The nanobody covered a surface of a Mesorhizobium peptidase M41 domain-containing protein where an exposed strand edge runs beside a group of helices, flanked by charged loops. Such a site offers backbone hydrogen bonds, nonpolar patches and partners for salt bridges. All structures and outcomes described here were computed, and none was measured in an experiment.

Target sequence: MMQPDIATSNGATSDAPAIERVLRSLARKAGGMTGADISEVVQNARRMARRQKRAVTYDDIESLLTGTKQPRSMPLLNRMAVHEAGHAIARLYFQLGPIIEITIEARDGGYVLGAFSQDEQTEELLTVFLIAHLAGRAAEEEILGSATSNSGGSEQSDLALATSLALDMETVLGFSRKWPLLYRKPTSGVAILGTDLELAQRVHARLASAHKAARDIVRKQKTALQFLANILLAEETLEGPDLDAVVEQVRHKMVDLPARR

Starting nanobody: EVQLVESGGGVVQPGRSLRLSCAASGFTLSDYDMHWVRQAPGKGLEWIGNIHDDGTTKYNPSLKSLVTISRDDSTNTLYLQMNSLRAEDTAIYYCARVDRQLRILLYWGKGTLVTVSS

Backbone model:
């Protein structure tokens, strides 16, 4: 009955013809779909637009109808939410400054971004960042019983960033136990680890130690982590005042935290 | 050397608009996600929004209708347009660049003070 259009003007005509034109155009592209199928597409388009903090568009719905964009499955989204909640829990545990954004809908699957203004980057602090990088994998392992490739793959992945940081700690930042005064920046980046096996062993030792610490934190903080993961699964991106409110609730569920200052 | 220098702050009457600038040097602005953050007296940091390397923007929902982030790649300058300013917008405003390895806003300017006073 309704023949909507994309919202045109709000002055002279009712919304029914505008909405009806849009729905009719989408129905032509949806050939063979039920009303329930179309409703699901609309809900997926709304979720995608909400992730990007924008209004849903005709192109969003058209892309889903034509199969050029696919929503992720609930099991995958849950794993991603647990993964990013692990990162966030580690950052809160170590008081690494305010969290600015948590998302599971970024190009690389997800991330946690913090703000940090401390001037000193001691070995201890950088080791905490190694722990934070590995906390997503640790969360998958402790909460879901397995890890996936979520922490690896791209050069911007958790494993890549953690490996690069640990390599810098051994080669250019002055934290090598064996060669603390030696500056030896590899021109090949992490590829040096394929030819310098002693360096690779030391880099991996840093990562293994940080991973063990990350698993311990995640295990202790399971309740708070699951709470955050459930909210993140529903919202897919947390930022601004909504994030701040959620973080306060998360902190109240965490155990053995130092006094907040 | 990465440097960020904010400018354009000052005293402004409620209801007016103000555009802040952030001059970047030591890197190409459009290669990084860039952020605006503010800190009101006695308060914590408040995220305003960002602009991605592809030009897409995101904003704090409570500020979304009042601010616009843009950049000029030819001058390597980031902008924050603020409209309908209120006393609660009094703050030091910072631009910040992400450090991808640590996943933090690591590189900050010294900030520019905006005072909204009737």
């Amino acid at each position: 009955m309704m023949q909507p259009d994309i919202a045109t003007s709000n002055g002279a005509t009712s919304d029914a013809p505008a909405i009806e034109r849009v729905l009719r155009s989408l129905a032509r592209k949806a050939g063979g779909m039920t009303g329930a199928d179309i409703s699901e597409v609309v809900q997926n388009a709304r979720r995608m637009a909400r992730r990007q903090k924008r209004a849903v568009t005709y192109d969003d719905i058209e892309s889903l109808l034509t199969g050029t964009k696919q929503p992720r499955s609930m099991p995958l989204l849950n794993r991603m939410a647990v993964h990013e909640a692990g990162h966030a829990i580690a950052r809160l545990y170590f008081q690494l400054g305010p969290i600015i954004e948590i998302t599971i809908e970024a190009r690389d699957g997800g991330y946690v971004l913090g703000a940090f203004s401390q001037d000193e980057q001691t070995e201890e602090l950088l080791t905490v960042f190694l722990i934070a990088h590995l906390a997503g994998r640790a969360a998958e392992e402790e909460i879901l019983g397995s890890a996936t490739s979520n922490s690896g793959g791209s050069e911007q992945s958790d494993l890549a960033l953690a490996t690069s940081l640990a390599l810098d700690m051994e080669t250019v930042l002055g934290f090598s136990r064996k060669w603390p005064l030696l500056y030896r920046k590899p021109t090949s980046g992490v590829a040096i680890l394929g030819t310098d096996l002693e360096l690779a062993q030391r880099v991996h030792a840093r990562l293994a130690s940080a991973h063990k610490a990350a698993r311990d934190i995640v295990r202790k903080q399971k309740t708070a982590l699951q709470f955050l993961a459930n909210i993140l699964l529903a919202e897919e991106t947390l930022e601004g005042p909504d994030l701040d409110a959620v973080v306060e609730q998360v902190r109240h569920k965490m155990v053995d935290l130092p006094a907040r200052r | 050397e990465v440097q960020l220098v904010e400018s354009g702050g000052g005293v402004v009457q409620p209801g007016r608009s103000l555009r802040l600038s952030c001059a970047a040097s030591g890197f190409t602005l459009s290669d990084y996600d860039m952020h605006w953050v503010r800190q009101a007296p006695g308060k914590g940091l408040e995220w305003i929004g960002n602009i991605h390397d592809d030009g897409t923007t995101k904003y704090n929902p409570s500020l979304k209708s009042l601010v616009t982030i843009s950049r000029d790649d030819s001058t390597n300058t980031l902008y924050l347009q603020m409209n309908s300013l209120r006393a609660e917008d009094t703050a030091i405003y910072y631009c910040a660049r992400v450090d991808r390895q640590l996943r933090i806003l690591l590189y900050w300017g010294k900030g520019t003070l905006v005072t909204v006073s009737s």

In the starting model, the binder's CDR3 loop paired with the strand at target Gly114, while its Arg103 reached target Asp158. In CDR2, Asp53 and Lys58 formed salt bridges with target Arg107 and Glu101, respectively. Each round mutated the baseline, the best nanobody up to that point.

## Round 1: T56L and L106G

Carrying T56L and L106G, the modelled complex appeared more stable than the starting one. CDR2 position 56 had no steady target contact before or after. In CDR3, Leu106 had grazed target Phe116 and Gln121, whereas Gly106 only brushed target Gln118. These faint contacts did not explain the gain. Both mutations were kept.

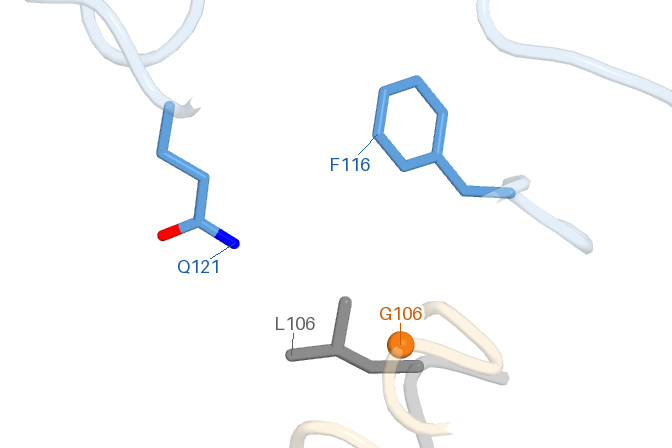
L106G near target Phe116 and Gln121, with the old side chain gray, the new residue orange and target residues blue. The close-ups each come from a single predicted structure, whose polar contacts are dashed; the description keeps to bonds found in a majority of the models.

## Round 2: D99S, L102W and G106A

Together, D99S, L102W and G106A seemed to hurt predicted binding severely. Binder Leu102 had rested against target Phe129 and Leu165, while Asp99 and Gly106 made little or no contact. The variant could not be placed reliably, so crowding by the large indole remained only a possibility. The baseline stood.

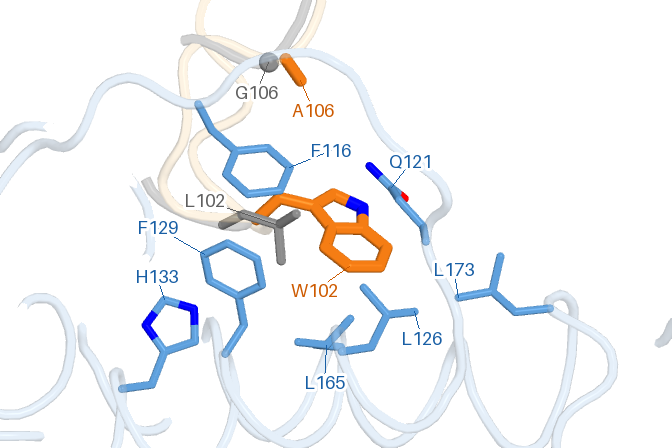
L102W and G106A laid onto the earlier pose, near target Phe116, Phe129 and Leu165.

## Round 3: V98I and L105R

Incorporating V98I and L105R was predicted to reduce affinity sharply. Binder Val98 had only skimmed target Leu113, but Leu105 had paired its backbone with target Gly114. A long, charged side chain may have suited that strand poorly, although no dependable pose emerged to show it. Neither mutation was kept.

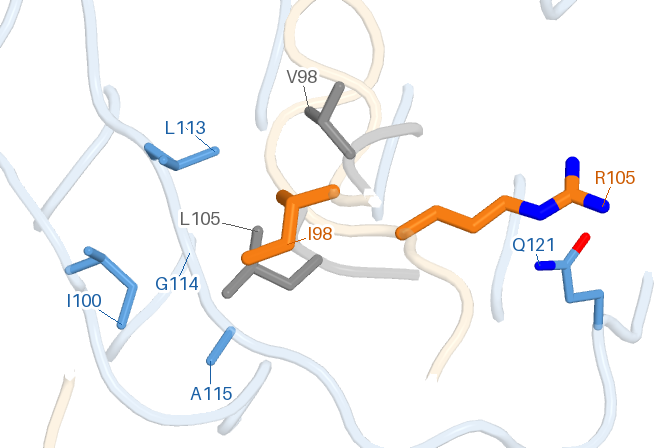
L105R and V98I laid onto the earlier pose, near target Ile100, Leu113 and Gly114.

## Round 4: H52Y and I104S

With H52Y and I104S, recognition of the target was expected to improve. Binder Ile104 had lain against target Gly114, Phe116 and Phe129; the smaller serine instead hydrogen-bonded to target Arg91. Binder Tyr52 lightly touched target Tyr111, where histidine had lacked a steady partner. Elsewhere, binder Trp108 met target Ser117, and binder Leu102 left target Leu165. Trading bulk for a polar contact may have helped, but neither mutation was tested alone. Both entered the baseline.

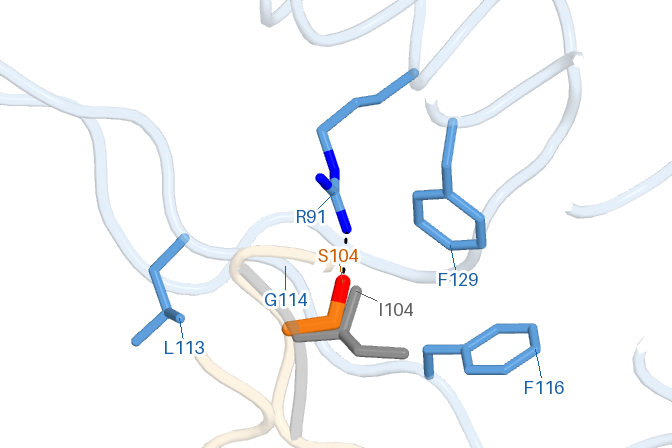
I104S with target Arg91, Gly114, Phe116 and Phe129.

## Round 5: S30T and L105I

The complex carrying S30T and L105I was computed to be less stable than the baseline. CDR1 position 30 made no steady contact in either form. Binder Ile105, like leucine, leaned on target Leu113 and paired with the backbone of target Gly114 and Phe116. The unchanged contacts left the loss unexplained, and both mutations were dropped.

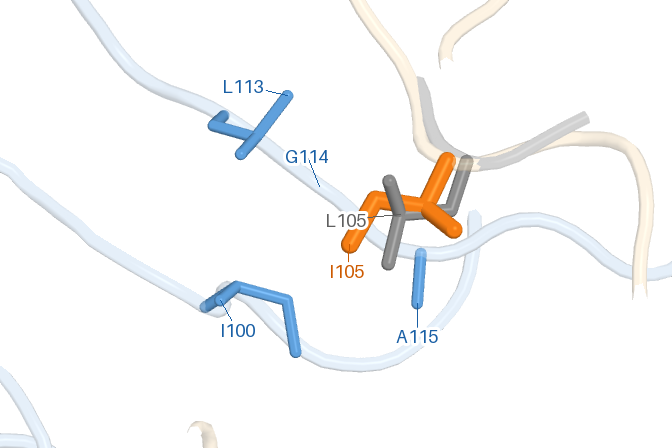
L105I with target Ile100, Leu113 and Gly114.

## Round 6: S30G, K58H and L102H

The combination of S30G, K58H and L102H seemed to help predicted binding greatly. Binder His102 kept leucine's contact with target Phe129 and lost its backbone bond to Arg91, but added packing against Phe116 and a hydrogen bond to Gln121. An imidazole plausibly suited this mix of aromatic and polar neighbours. Binder His58 lay against target Thr103, giving up lysine's salt bridges to Glu101 and Glu239, while position 30 still had no steady partner.

The nanobody also shifted, bringing its His35 onto target Leu113, its Leu45 onto target Ile100 and its Glu46 near the like-charged target Glu239. Binder Gln101 lost target Ser164, Leu165 and Asp168. No single mutation could be credited, and all three were carried forward.

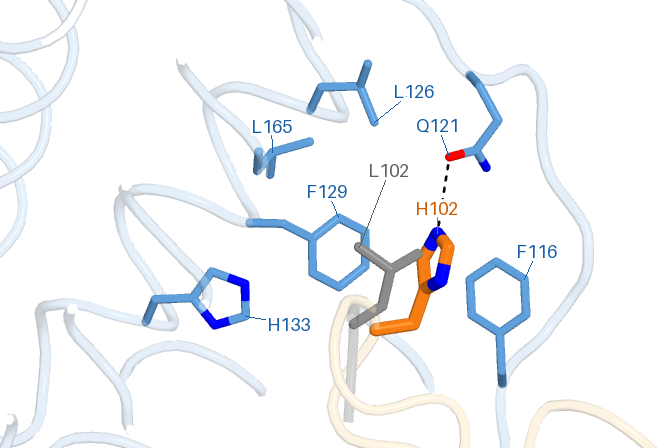
L102H with target Phe116, Gln121 and Phe129.

## Round 7: Y52F and S104T

Introducing Y52F and S104T was predicted to lower affinity steeply. Binder Tyr52 had rested on target Arg107 and hydrogen-bonded to its backbone, which a phenylalanine side chain cannot do. Binder Ser104 had fitted against target Gly114, Ala115 and Phe116, perhaps leaving little room for another methyl group. Without a reliable pose, either explanation remained open. The baseline was retained.

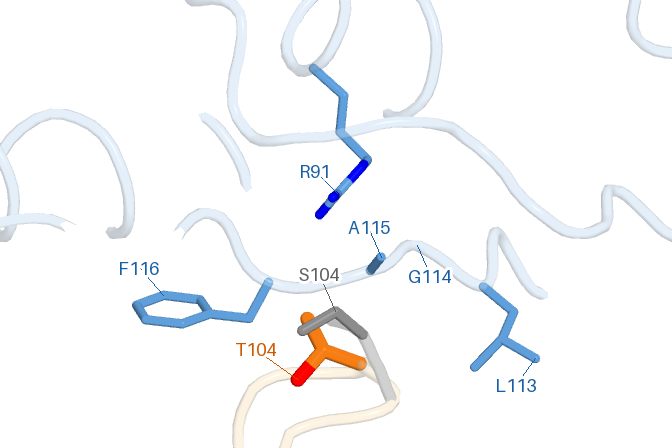
S104T with target Gly114, Ala115 and Phe116.

## Round 8: D53S, H58K and H102L

With D53S, H58K and H102L, recognition was expected to deteriorate markedly. Binder Ser53 lost the salt bridge to target Arg107. The two reversions restored the earlier contacts of binder Lys58 and Leu102, and as the pose shifted, Gln101 regained its former partners while His35 and Leu45 lost theirs. The recovered salt bridges apparently could not compensate, and the variant was set aside.

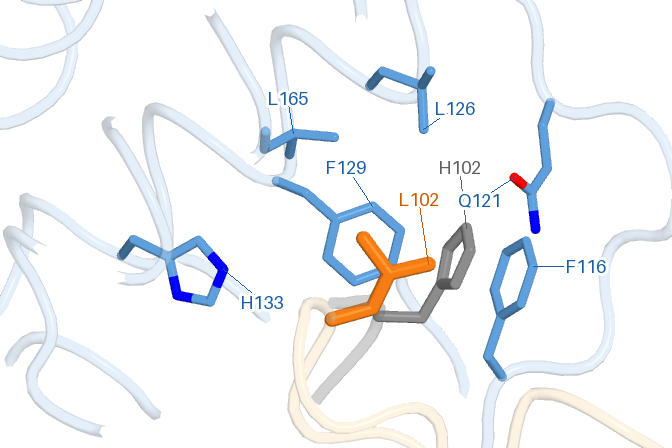
H102L with target Phe116, Gln121 and Phe129.

## Round 9: D53L, Q101N and L105I

Carrying D53L, Q101N and L105I, the modelled complex appeared far less stable than the baseline. Binder Leu53 lacked the charge that had paired with target Arg107. Binder Asn101 may have been too short for glutamine's hydrogen bonds to target His133 and the Leu161 backbone, and Ile105 altered a side chain lying against target Ile100 and Leu113. The pose was uncertain and the causes inseparable, so nothing was kept.

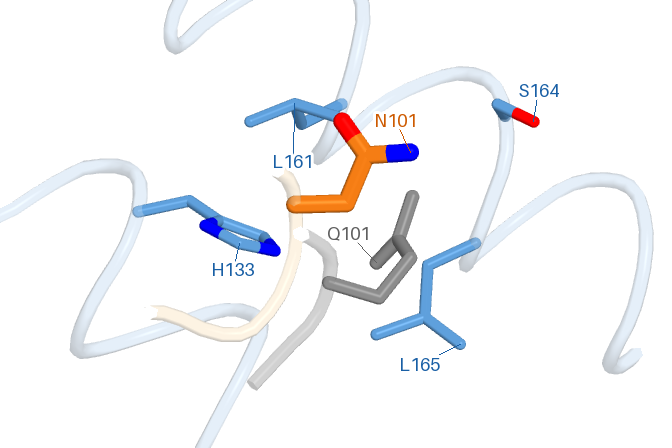
Q101N laid onto the earlier pose, near target His133 and Leu161.

## Round 10: H58K and H102L

On their own, H58K and H102L seemed to hurt predicted binding. Binder Lys58 again bridged to target Glu101 and Glu239, but Leu102 lacked histidine's contacts with target Phe116 and Gln121, and the shifted pose lost some framework packing. The histidines therefore appeared useful as a pair and stayed. The loss was milder than in round 8, which differed only by D53S, suggesting that the salt bridge from binder Asp53 also contributed.

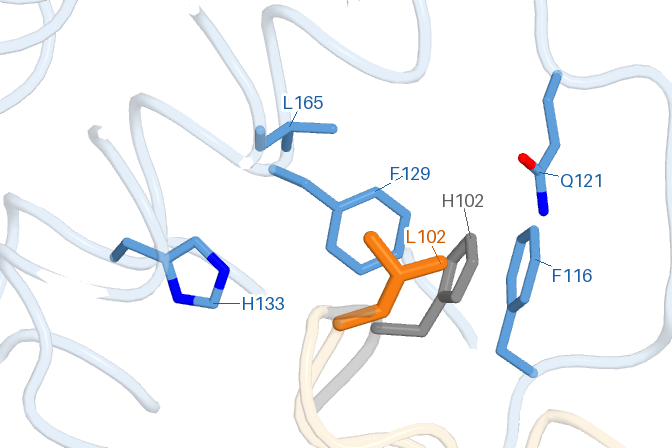
H102L with target Phe116, Gln121, Phe129 and Leu165.

## Round 11: H102Q and S104M

Incorporating H102Q and S104M was computed to reduce affinity greatly. Binder Gln102 kept target Phe129 but hydrogen-bonded to the Gln118 backbone instead of Gln121. Binder Met104 spread across a wider target patch, including Arg91, Leu96 and Ser117. Meanwhile, binder Arg103 lost its hydrogen bonds to target His87 and His133, so the new contacts may have come at the cost of dislodging it. The baseline held.

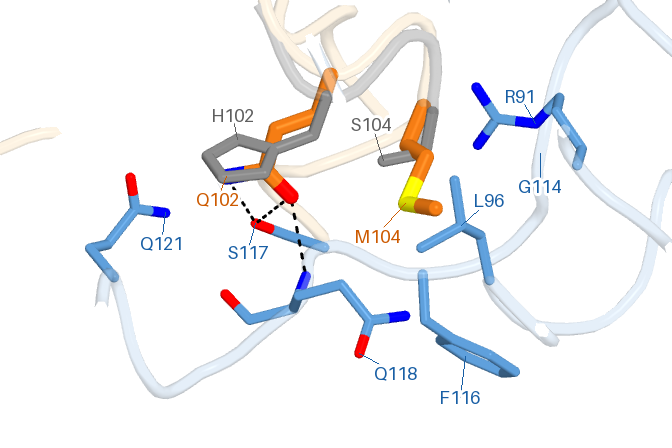
S104M and H102Q with target Arg91, Leu96, Gln118 and Gln121.

## Round 12: D54Y, R100V and R103N

With D54Y, R100V and R103N, predicted recognition deteriorated severely. Binder Arg103 had reached target His87, Ala132, His133 and Asp158; the short, neutral asparagine preserved only the backbone bonds to target Arg91 and Gly114. Binder Val100 lost target Gln156, and binder Tyr54 touched target Arg107 without a salt bridge. The shifted pose gained other hydrogen bonds, but the lost charge pairs probably outweighed them. All three mutations were discarded.

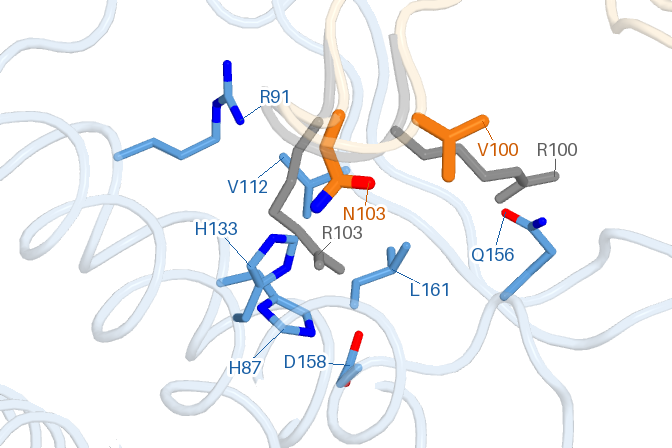
R103N and R100V with target His87, His133, Gln156 and Asp158.

## Round 13: L105F and G106H

The complex bearing L105F and G106H was predicted to be much less stable than the baseline. Both mutations added rings where binder Leu105 had paired with the target strand and Gly106 had grazed target Phe116. Crowding was plausible, though no trustworthy pose confirmed it. The baseline was unchanged.

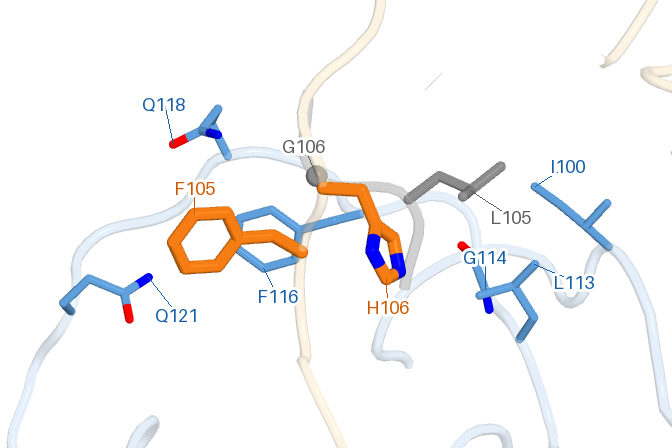
L105F and G106H laid onto the earlier pose, near target Ile100, Leu113 and Phe116.

## Round 14: H58R and Q101W

Together, H58R and Q101W seemed to hurt modelled binding badly. Binder Arg58 engaged target Glu101 and Tyr111. Binder Trp101 reached target Phe129, Leu165 and Leu173 but gave up glutamine's side-chain hydrogen bonds, while its neighbours Arg100 and His102 lost theirs to target Gln156 and Gln121. Added packing may have been a poor substitute for this polar network. Neither mutation was adopted.

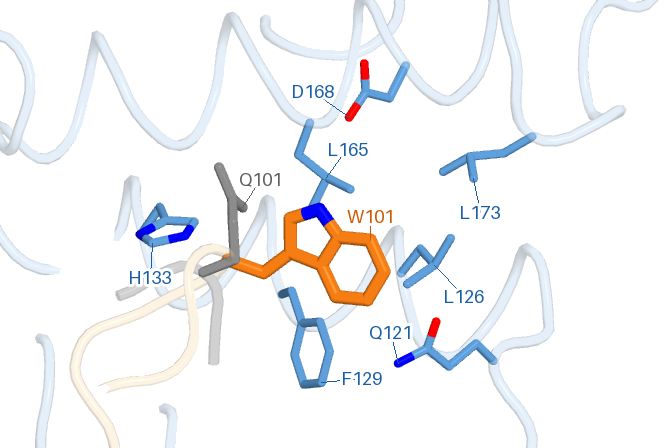
Q101W with target Phe129, His133, Leu165 and Leu173.

## The resulting design

The best design came from round 6. It carried S30G, H52Y, T56L, K58H, L102H, I104S and L106G, and was predicted to bind far better than the start, with a confidently modelled interface.

Final nanobody: EVQLVESGGGVVQPGRSLRLSCAASGFTLGDYDMHWVRQAPGKGLEWIGNIYDDGLTHYNPSLKSLVTISRDDSTNTLYLQMNSLRAEDTAIYYCARVDRQHRSLGYWGKGTLVTVSS

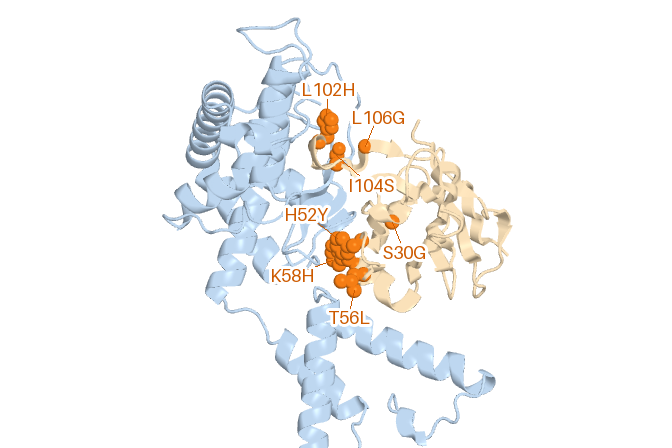
The final complex, with the target pale blue, the binder pale orange and side chains that differ from the start as orange spheres.

The predictions favored a CDR3 that paired with the target strand at Gly114 and Phe116 while extending long polar side chains toward the helices. On the binder, this meant Arg100 and Gln101 for hydrogen bonds, an aromatic yet polar His102, Arg103 to reach target Asp158, a small Ser104, leucine at 105 and glycine at 106. In CDR2, they favored Tyr52 and acidic residues at 53 and 54 around target Arg107, with His58 accompanying His102. Framework Leu45, Trp47 and Trp108 covered target Ile100.

Variants that added bulk along the strand, removed the charges facing target Arg107 and Asp158, or exchanged CDR3 hydrogen bonds for packing were disfavored. Because mutations came in groups, most of these preferences at single positions remained inferences.